Edits to a minibinder against a helix-turn-helix regulator from Endozoicomonas atrinae

The site on this target, a helix-turn-helix transcriptional regulator from Endozoicomonas atrinae, posed a problem of mixed chemistry. Arginines, a lysine and a glutamate lay among neutral polar residues and a small nonpolar patch of alanine and valine. Burying charged or polar groups strips them of water, so a binder had to offer them partners while also covering the patch.

Target sequence: MITVKGNKYELDCLQVTPRQAEFIILLAEGHSQRQIAAMNGVSYQAVTARLSVVKEKLQANNAVEIVAICFAEGWMRKIQEETHG

Starting design, a minibinder of 87 residues: MSEEDKEILEVLNKFKKKELRKVKKGEVADSEEDLKDYINVKSKKIVVKRFGKEALEEAKDVLEEFNKELLEEAKKALKEYKEKKAQ

Co-folded model of the target and the binder:
């Protein structure tokens, strides 16, 4: 099992690919699809294509529901803040 | 091949032409895993939308062969896109 970590959240890749998980995490962290495209150096259309695949896989109606499903299923959670020392 | 299979393939071949152009532009995916996932999900959705859910089971073998062929072509298109992007 692969777990993808963002800045605030991590997501277990149980039904989605690691690249799809990166997308979901960025959505959960409050980025727009256009911001995600710019951040990843990909076209907006590639982001909408990825969204459409995830929506079908999770039977979600939109990005908000994708994130909600990931939390509700226990696949996504807040990353524990690390303190060294 | 049945007349239903021919109609399904006609719709799928239009999908293939459009999606290969998108792959070459980087508008679909940036990994082979995502290509395979995208093709599998989208081809099934098209069959269900145009012909109904029952047609999906009836066209199972036709769809599997179509997806296998499309994936191989899409991998080549993705490789070309990645090489062009790396310039």
């Amino acid at each position: 099992m692969i777990t993808v970590k963002g800045n605030k959240y991590e997501l277990d890749c149980l039904q989605v690919t690691p690249r799809q998980a990166e997308f979901i995490i960025l959505l959960a962290e409050g980025h727009s699809q256009r911001q995600i495209a710019a951040m990843n150096g990909v076209s907006y259309q590639a982001v909408t294509a990825r969204l459409s695949v995830v929506k079908e896989k999770l039977q979600a109606n939109n990005a908000v529901e994708i994130v909600a499903i990931c939390f509700a299923e226990g696949w996504m959670r807040k990353i524990q803040e690390e303190t060294h020392g | 091949m049945s007349e239903e299979d021919k109609e399904i393939l006609e719709v799928l071949n239009k999908f293939k032409k459009k999606e290969l152009r998108k792959v070459k532009k980087g508008e679909v995916a940036d990994s082979e895993e995502d290509l395979k996932d995208y093709i599998n999900v989208k081809s099934k959705k098209i069959v269900v939308k145009r012909f109904g859910k029952e047609a999906l089971e009836e066209a199972k073998d036709v769809l599997e062969e179509f997806n296998k062929e499309l994936l191989e072509e899409a991998k080549k298109a993705l490789k070309e896109y990645k090489e062009k992007k790396a310039q």

The binder met the site mainly through its second helix and the loop leading into it. All structures and binding outcomes described here were estimated by computation, and none was measured.

Mutant 1. E33D/D34Y changed neighbouring acids in the binder's second helix. E33 had rested against the target's T17, while D34 had hydrogen bonded to T17 and lain against the target's R19. We would expect this mutant to bind far more weakly than the starting design, which remained the best design so far. It could not be placed reliably on the target. A bulky tyrosine may have been a poor substitute for a small acid beside an arginine, although the effects of the two edits could not be separated.

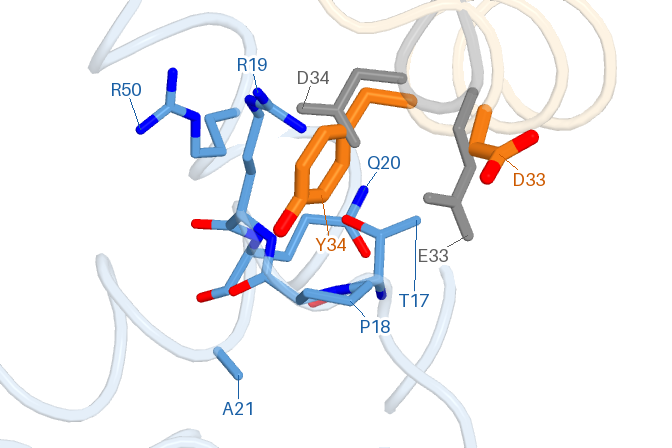
E33D/D34Y laid onto the earlier design's pose near target T17, R19 and Q20, with old side chains in gray, new ones in orange and target residues in blue. Dashes in these pictures mark polar contacts in a single prediction; a bond that most other predictions lack is treated as absent in the text.

Mutant 2. Y38R replaced a tyrosine in the second helix that had covered the target's nonpolar A49 and V53. Against the best design so far, it was predicted to leave binding about the same, and it was not adopted. R38 still lay against V53 but no longer against A49. Elsewhere, binder D37 gained contact with target T17, while binder E27 lost target Q45 and binder K85 lost its hydrogen bond to the backbone of target G41. Arginine's hydrocarbon stem probably did part of the ring's job.

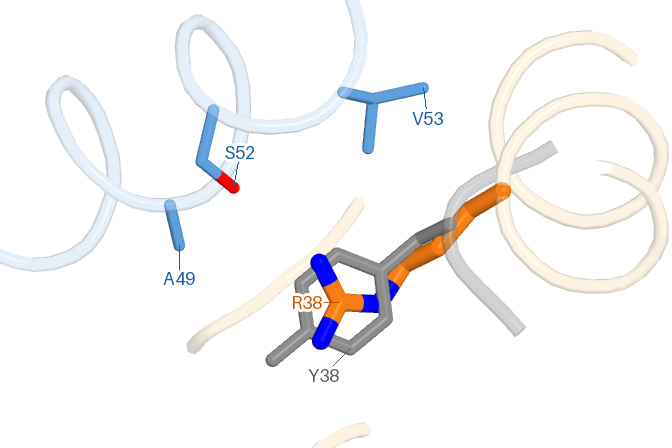
Y38R beside target A49, S52 and V53.

Mutant 3. D37S removed an acid in the second helix that had hydrogen bonded to the target's Q20 and formed a salt bridge with its K57. Predicted affinity decreased relative to the best design so far, and the edit was dropped. The model gave no dependable arrangement for the complex. Serine is shorter and uncharged, so it probably could not serve both partners as the carboxylate had.

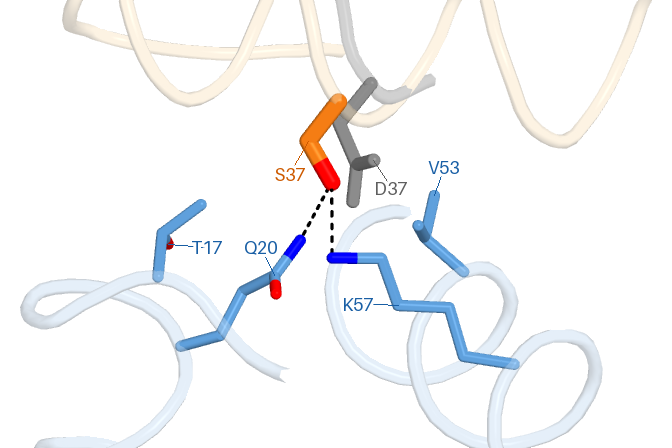
D37S with target T17, Q20, V53 and K57.

Mutant 4. E33L put a nonpolar side chain where the binder's glutamate had leaned on target T17. Carrying it, the binder formed a modelled interaction that roughly matched that of the best design so far, so E33 stayed. L33 touched T17 in the same way, and binder D37 also reached T17. This suggested that the charge at position 33 mattered little in this design, and it made D34Y the likelier cause of the loss in mutant 1.

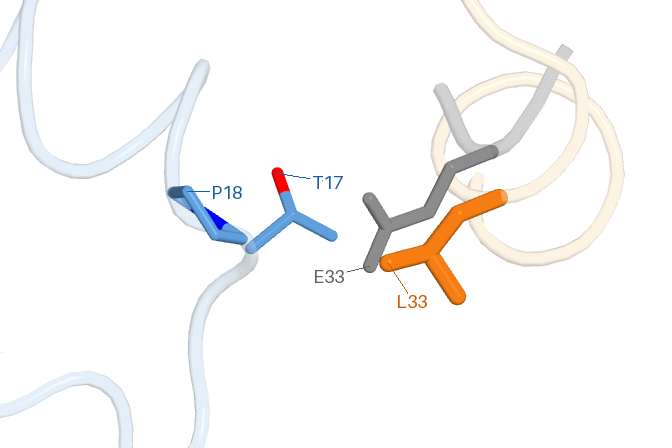
E33L beside target T17 and P18.

Mutant 5. E27K/Y38N reversed the charge of a binder loop residue that had touched target Q45 and shortened the side chain over target A49 and V53. The pair weakened predicted affinity greatly and was discarded. How the mutant would sit on the target was uncertain. Asparagine lacks the reach and nonpolar surface that tyrosine and arginine share, and lysine added positive charge near a basic site. Either edit, or both, could have been responsible.

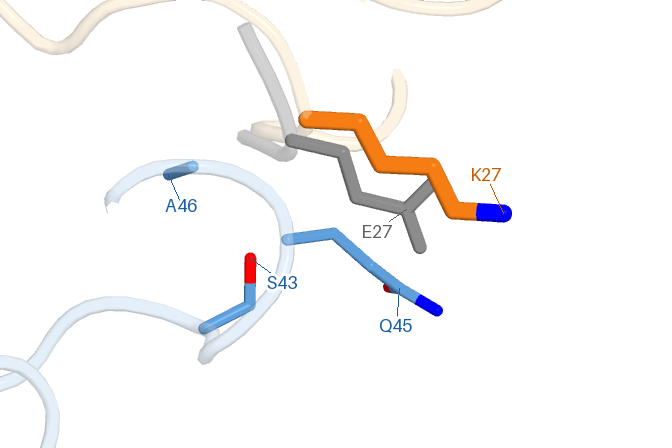
E27K near target S43, Q45 and A46.

Mutant 6. Y38R/K42M again replaced the tyrosine over target A49 and V53, and also changed the lysine one helical turn along, which had hydrogen bonded to target S52. For predicted binding, the combination was beneficial, and it became the best design so far. R38 hydrogen bonded to the backbone of A49 and lay against V53, while M42 gave up the S52 bond and settled against V53 too. The other contacts shifted as in mutant 2. Since Y38R alone had been neutral, K42M appeared to make the difference, perhaps by covering the valine with a flexible nonpolar chain. Whether it would help without R38 was not tested.

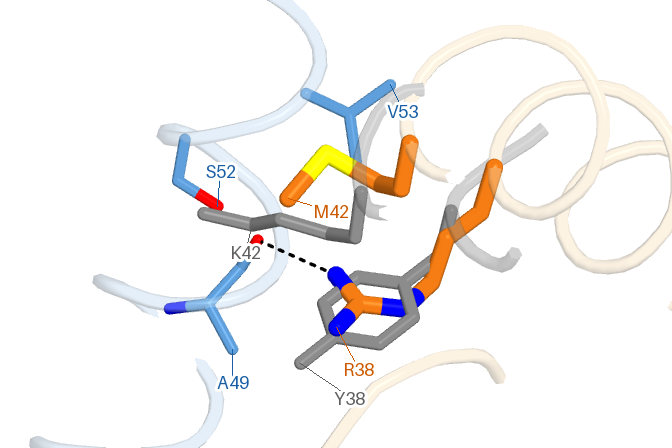
Y38R/K42M with target A49, S52 and V53.

Mutant 7. E27D shortened a binder loop residue that by now only grazed target Q45, A46, A49 and R50. We would expect binding on par with the best design so far, and E27 was retained. D27 brushed the same residues, along with target S43. With the charge preserved and no close contact at stake, side-chain length probably counted for little.

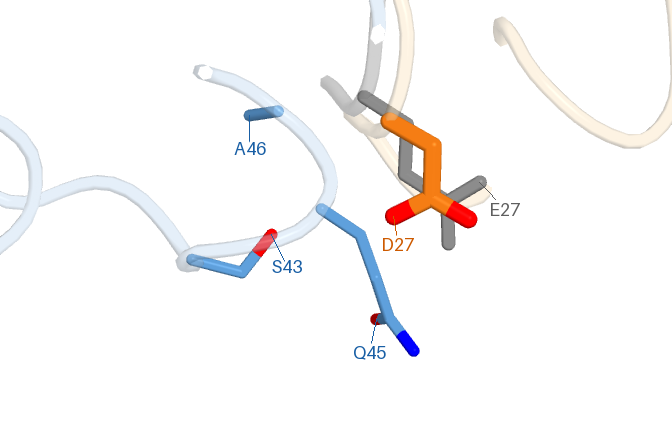
E27D near target S43, Q45 and A46.

Mutant 8. D37E lengthened the binder acid that had touched target T17 and K57, hydrogen bonded to Q20 and formed a salt bridge with K57. It was predicted to make a much poorer binder than the best design so far and was set aside. E37 kept the salt bridge and met target V53, but lost both Q20 and T17. Negative charge alone therefore seemed insufficient. The extra methylene probably carried the carboxylate past the spot where it could engage Q20 and K57 together.

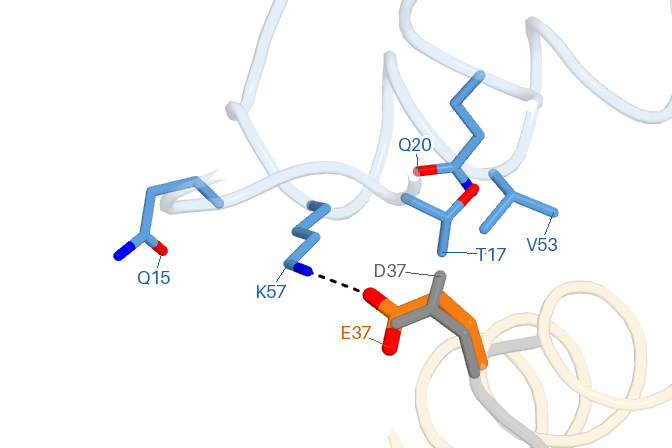
D37E among target T17, Q20, V53 and K57.

Mutant 9. D34T replaced the binder aspartate that had hydrogen bonded to target T17 and lain against R19. Computed affinity fell sharply relative to the best design so far, and D34 stayed. No trustworthy model of the complex emerged. Threonine can form hydrogen bonds, but it offers no charge to the arginine and its branched side chain suits helices poorly. Since it is small, the result suggested that avoiding bulk was not enough at this position.

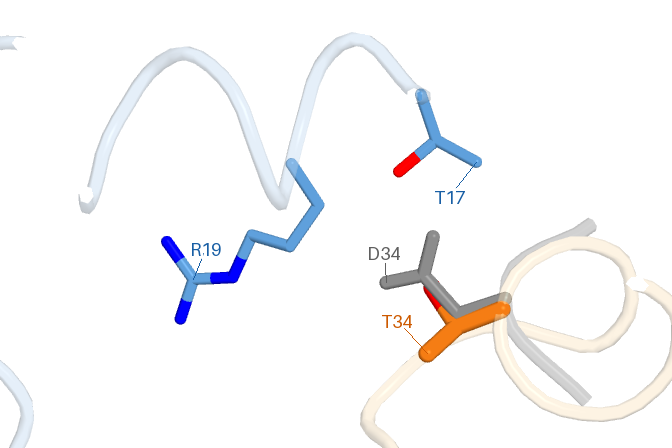
D34T laid onto the earlier design's pose beside target T17 and R19.

Mutant 10. V41S changed a valine in the second helix that had nestled among target V53, E56 and K57. With it, the binder's predicted interaction was far weaker than that of the best design so far, so the valine was kept. The binder's position on the target became unclear. Valine had probably sealed against V53 and the hydrocarbon stems of the charged residues, which a smaller, polar serine could not do.

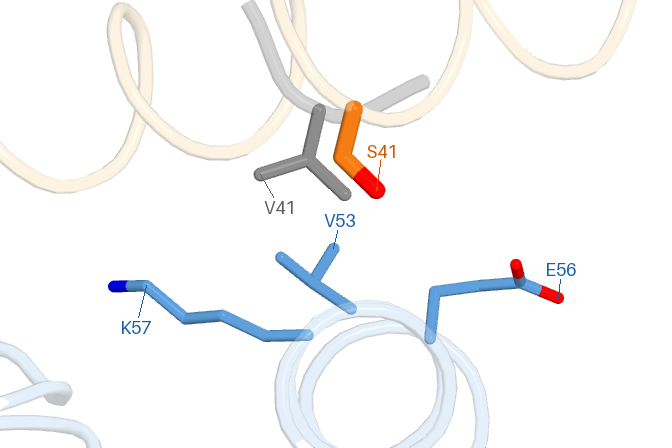
V41S facing target V53, E56 and K57.

Mutant 11. D30Q/E33Q turned two binder acids into neutral amides. D30, in the loop, had formed a salt bridge with target R19, and E33 had touched target T17. These edits greatly reduced expected affinity and were not carried forward. The model could not settle on a binding arrangement. Leucine had been tolerated at position 33 in the starting design, so loss of the D30 salt bridge was the likelier cause, though it was not isolated.

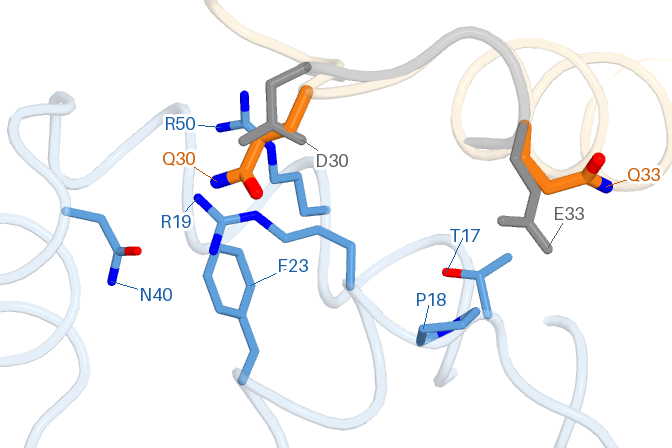
D30Q/E33Q laid onto the earlier design's pose near target T17, P18, R19 and R50.

Mutant 12. D37Y put an aromatic ring in place of the binder aspartate lying among target T17, Q20 and K57. For modelled binding, this was very harmful, and the best design so far stood. The complex could not be modelled with confidence. Tyrosine lacks the charge and may have crowded the site. A smaller residue, a longer acid and a ring had now all scored below aspartate, suggesting that both its length and its charge mattered.

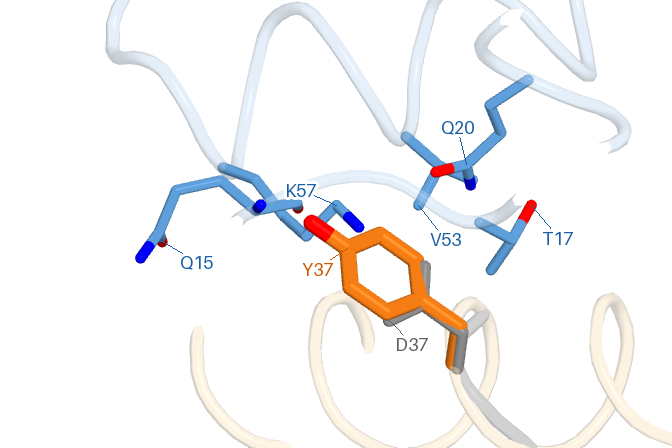
D37Y laid onto the earlier design's pose among target T17, Q20, V53 and K57.

Mutant 13. D30L/K85E replaced the loop aspartate paired with target R19 and reversed the charge of a lysine in the binder's third helix that only skimmed target G41. We would expect much weaker binding than for the best design so far, and neither edit was kept. There was no reliable placement to inspect. K85 had lost its hydrogen bond in mutant 2 without a net cost, so suspicion again fell on removing the acid at position 30, although K85E may have contributed.

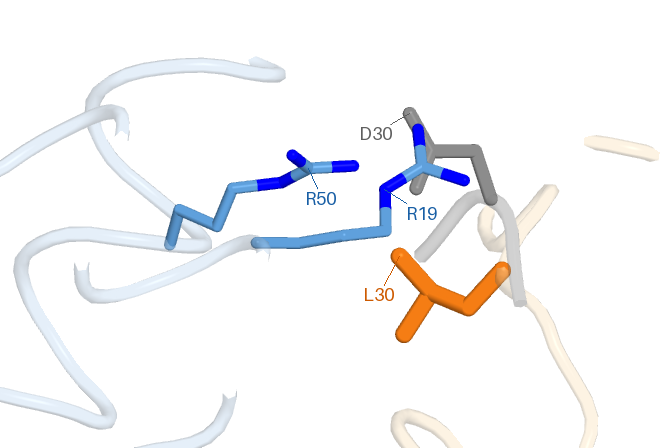
D30L beside target R19 and R50.

Mutant 14. A29D added an acid to the binder's loop, where alanine had made only glancing contact with target R50. It was predicted to give a better binder and was carried forward as the best design so far. D29 formed a salt bridge with R50. Nearby, binder G26 made a backbone hydrogen bond to target S43, binder E27 met target Q45 and binder V28 met target A49, while binder D37 lost some contact with target K57. The new charge pair probably helped to seat the whole loop.

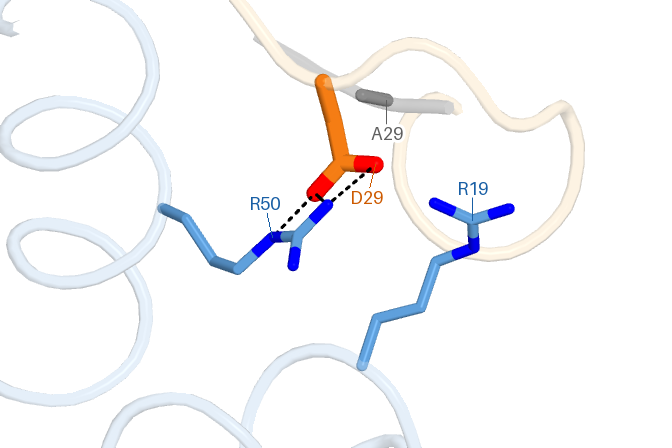
A29D with target R19 and R50.

Mutant 15. S31T added a methyl group to a binder loop residue that had rested against target R19. Predicted affinity increased, and this mutant became the best design so far. T31 kept the contact, and binder D34 now formed a salt bridge with R19. The branched side chain may have steadied the loop or the arginine in a position favouring that pairing.

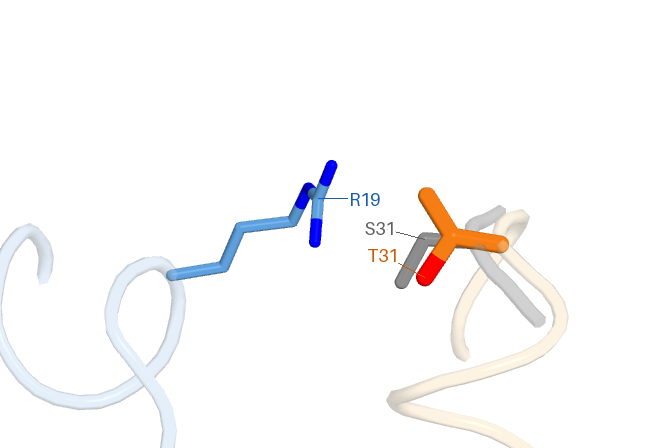
S31T beside target R19.

Mutant 16. D34N/M42R replaced the binder aspartate bonded to target T17 and R19, along with the methionine lying on target V53. The resulting interaction was computed to be far weaker than that of the best design so far, and both edits were dropped. The bound arrangement was uncertain. Asparagine keeps aspartate's shape but cannot form the salt bridge, while arginine brought charge back beside the nonpolar patch. The first explanation agreed with mutant 9, but the edits could not be judged separately.

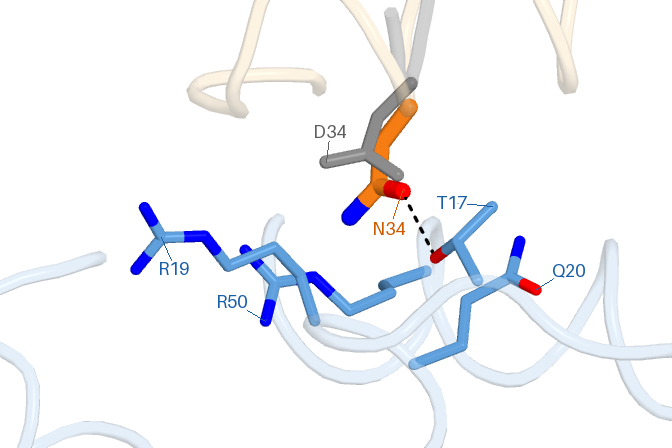
D34N with target T17, R19, Q20 and R50.

The best design overall was mutant 15, which carried A29D/S31T/Y38R/K42M. It was predicted to bind far better than the starting design, and its interface was modelled with confidence.

Final design: MSEEDKEILEVLNKFKKKELRKVKKGEVDDTEEDLKDRINVMSKKIVVKRFGKEALEEAKDVLEEFNKELLEEAKKALKEYKEKKAQ

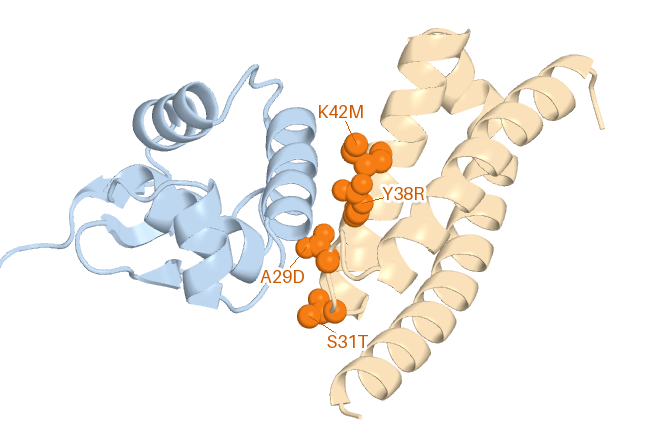
The whole final complex, with the target in pale blue, the binder in pale orange and side chains that differ from the start as orange spheres.

The predictions favoured short acids placed against the target's basic residues: binder D29 at R50, D34 at T17 and R19, and D37 at Q20 and K57. Threonine was preferred to serine at binder position 31, beside R19. Binder D30 also seemed worth keeping, although it was only ever changed alongside another residue and was not among the final contacts, where binder E33 joined D34 in pairing with R19.

Around the target's V53, the predictions favoured nonpolar cover from binder V41 and M42, together with the long side chain of R38, which also bonded to the backbone of target A49. Binder K45 paired with target E56 but was never varied. Binder positions 27 and 33 each tolerated a substitution, to aspartate and leucine respectively. The changes to avoid, on these predictions, were resizing or neutralizing D37, removing the acid at 34 and probably at 30, and putting a small polar residue at 41 or possibly at 38.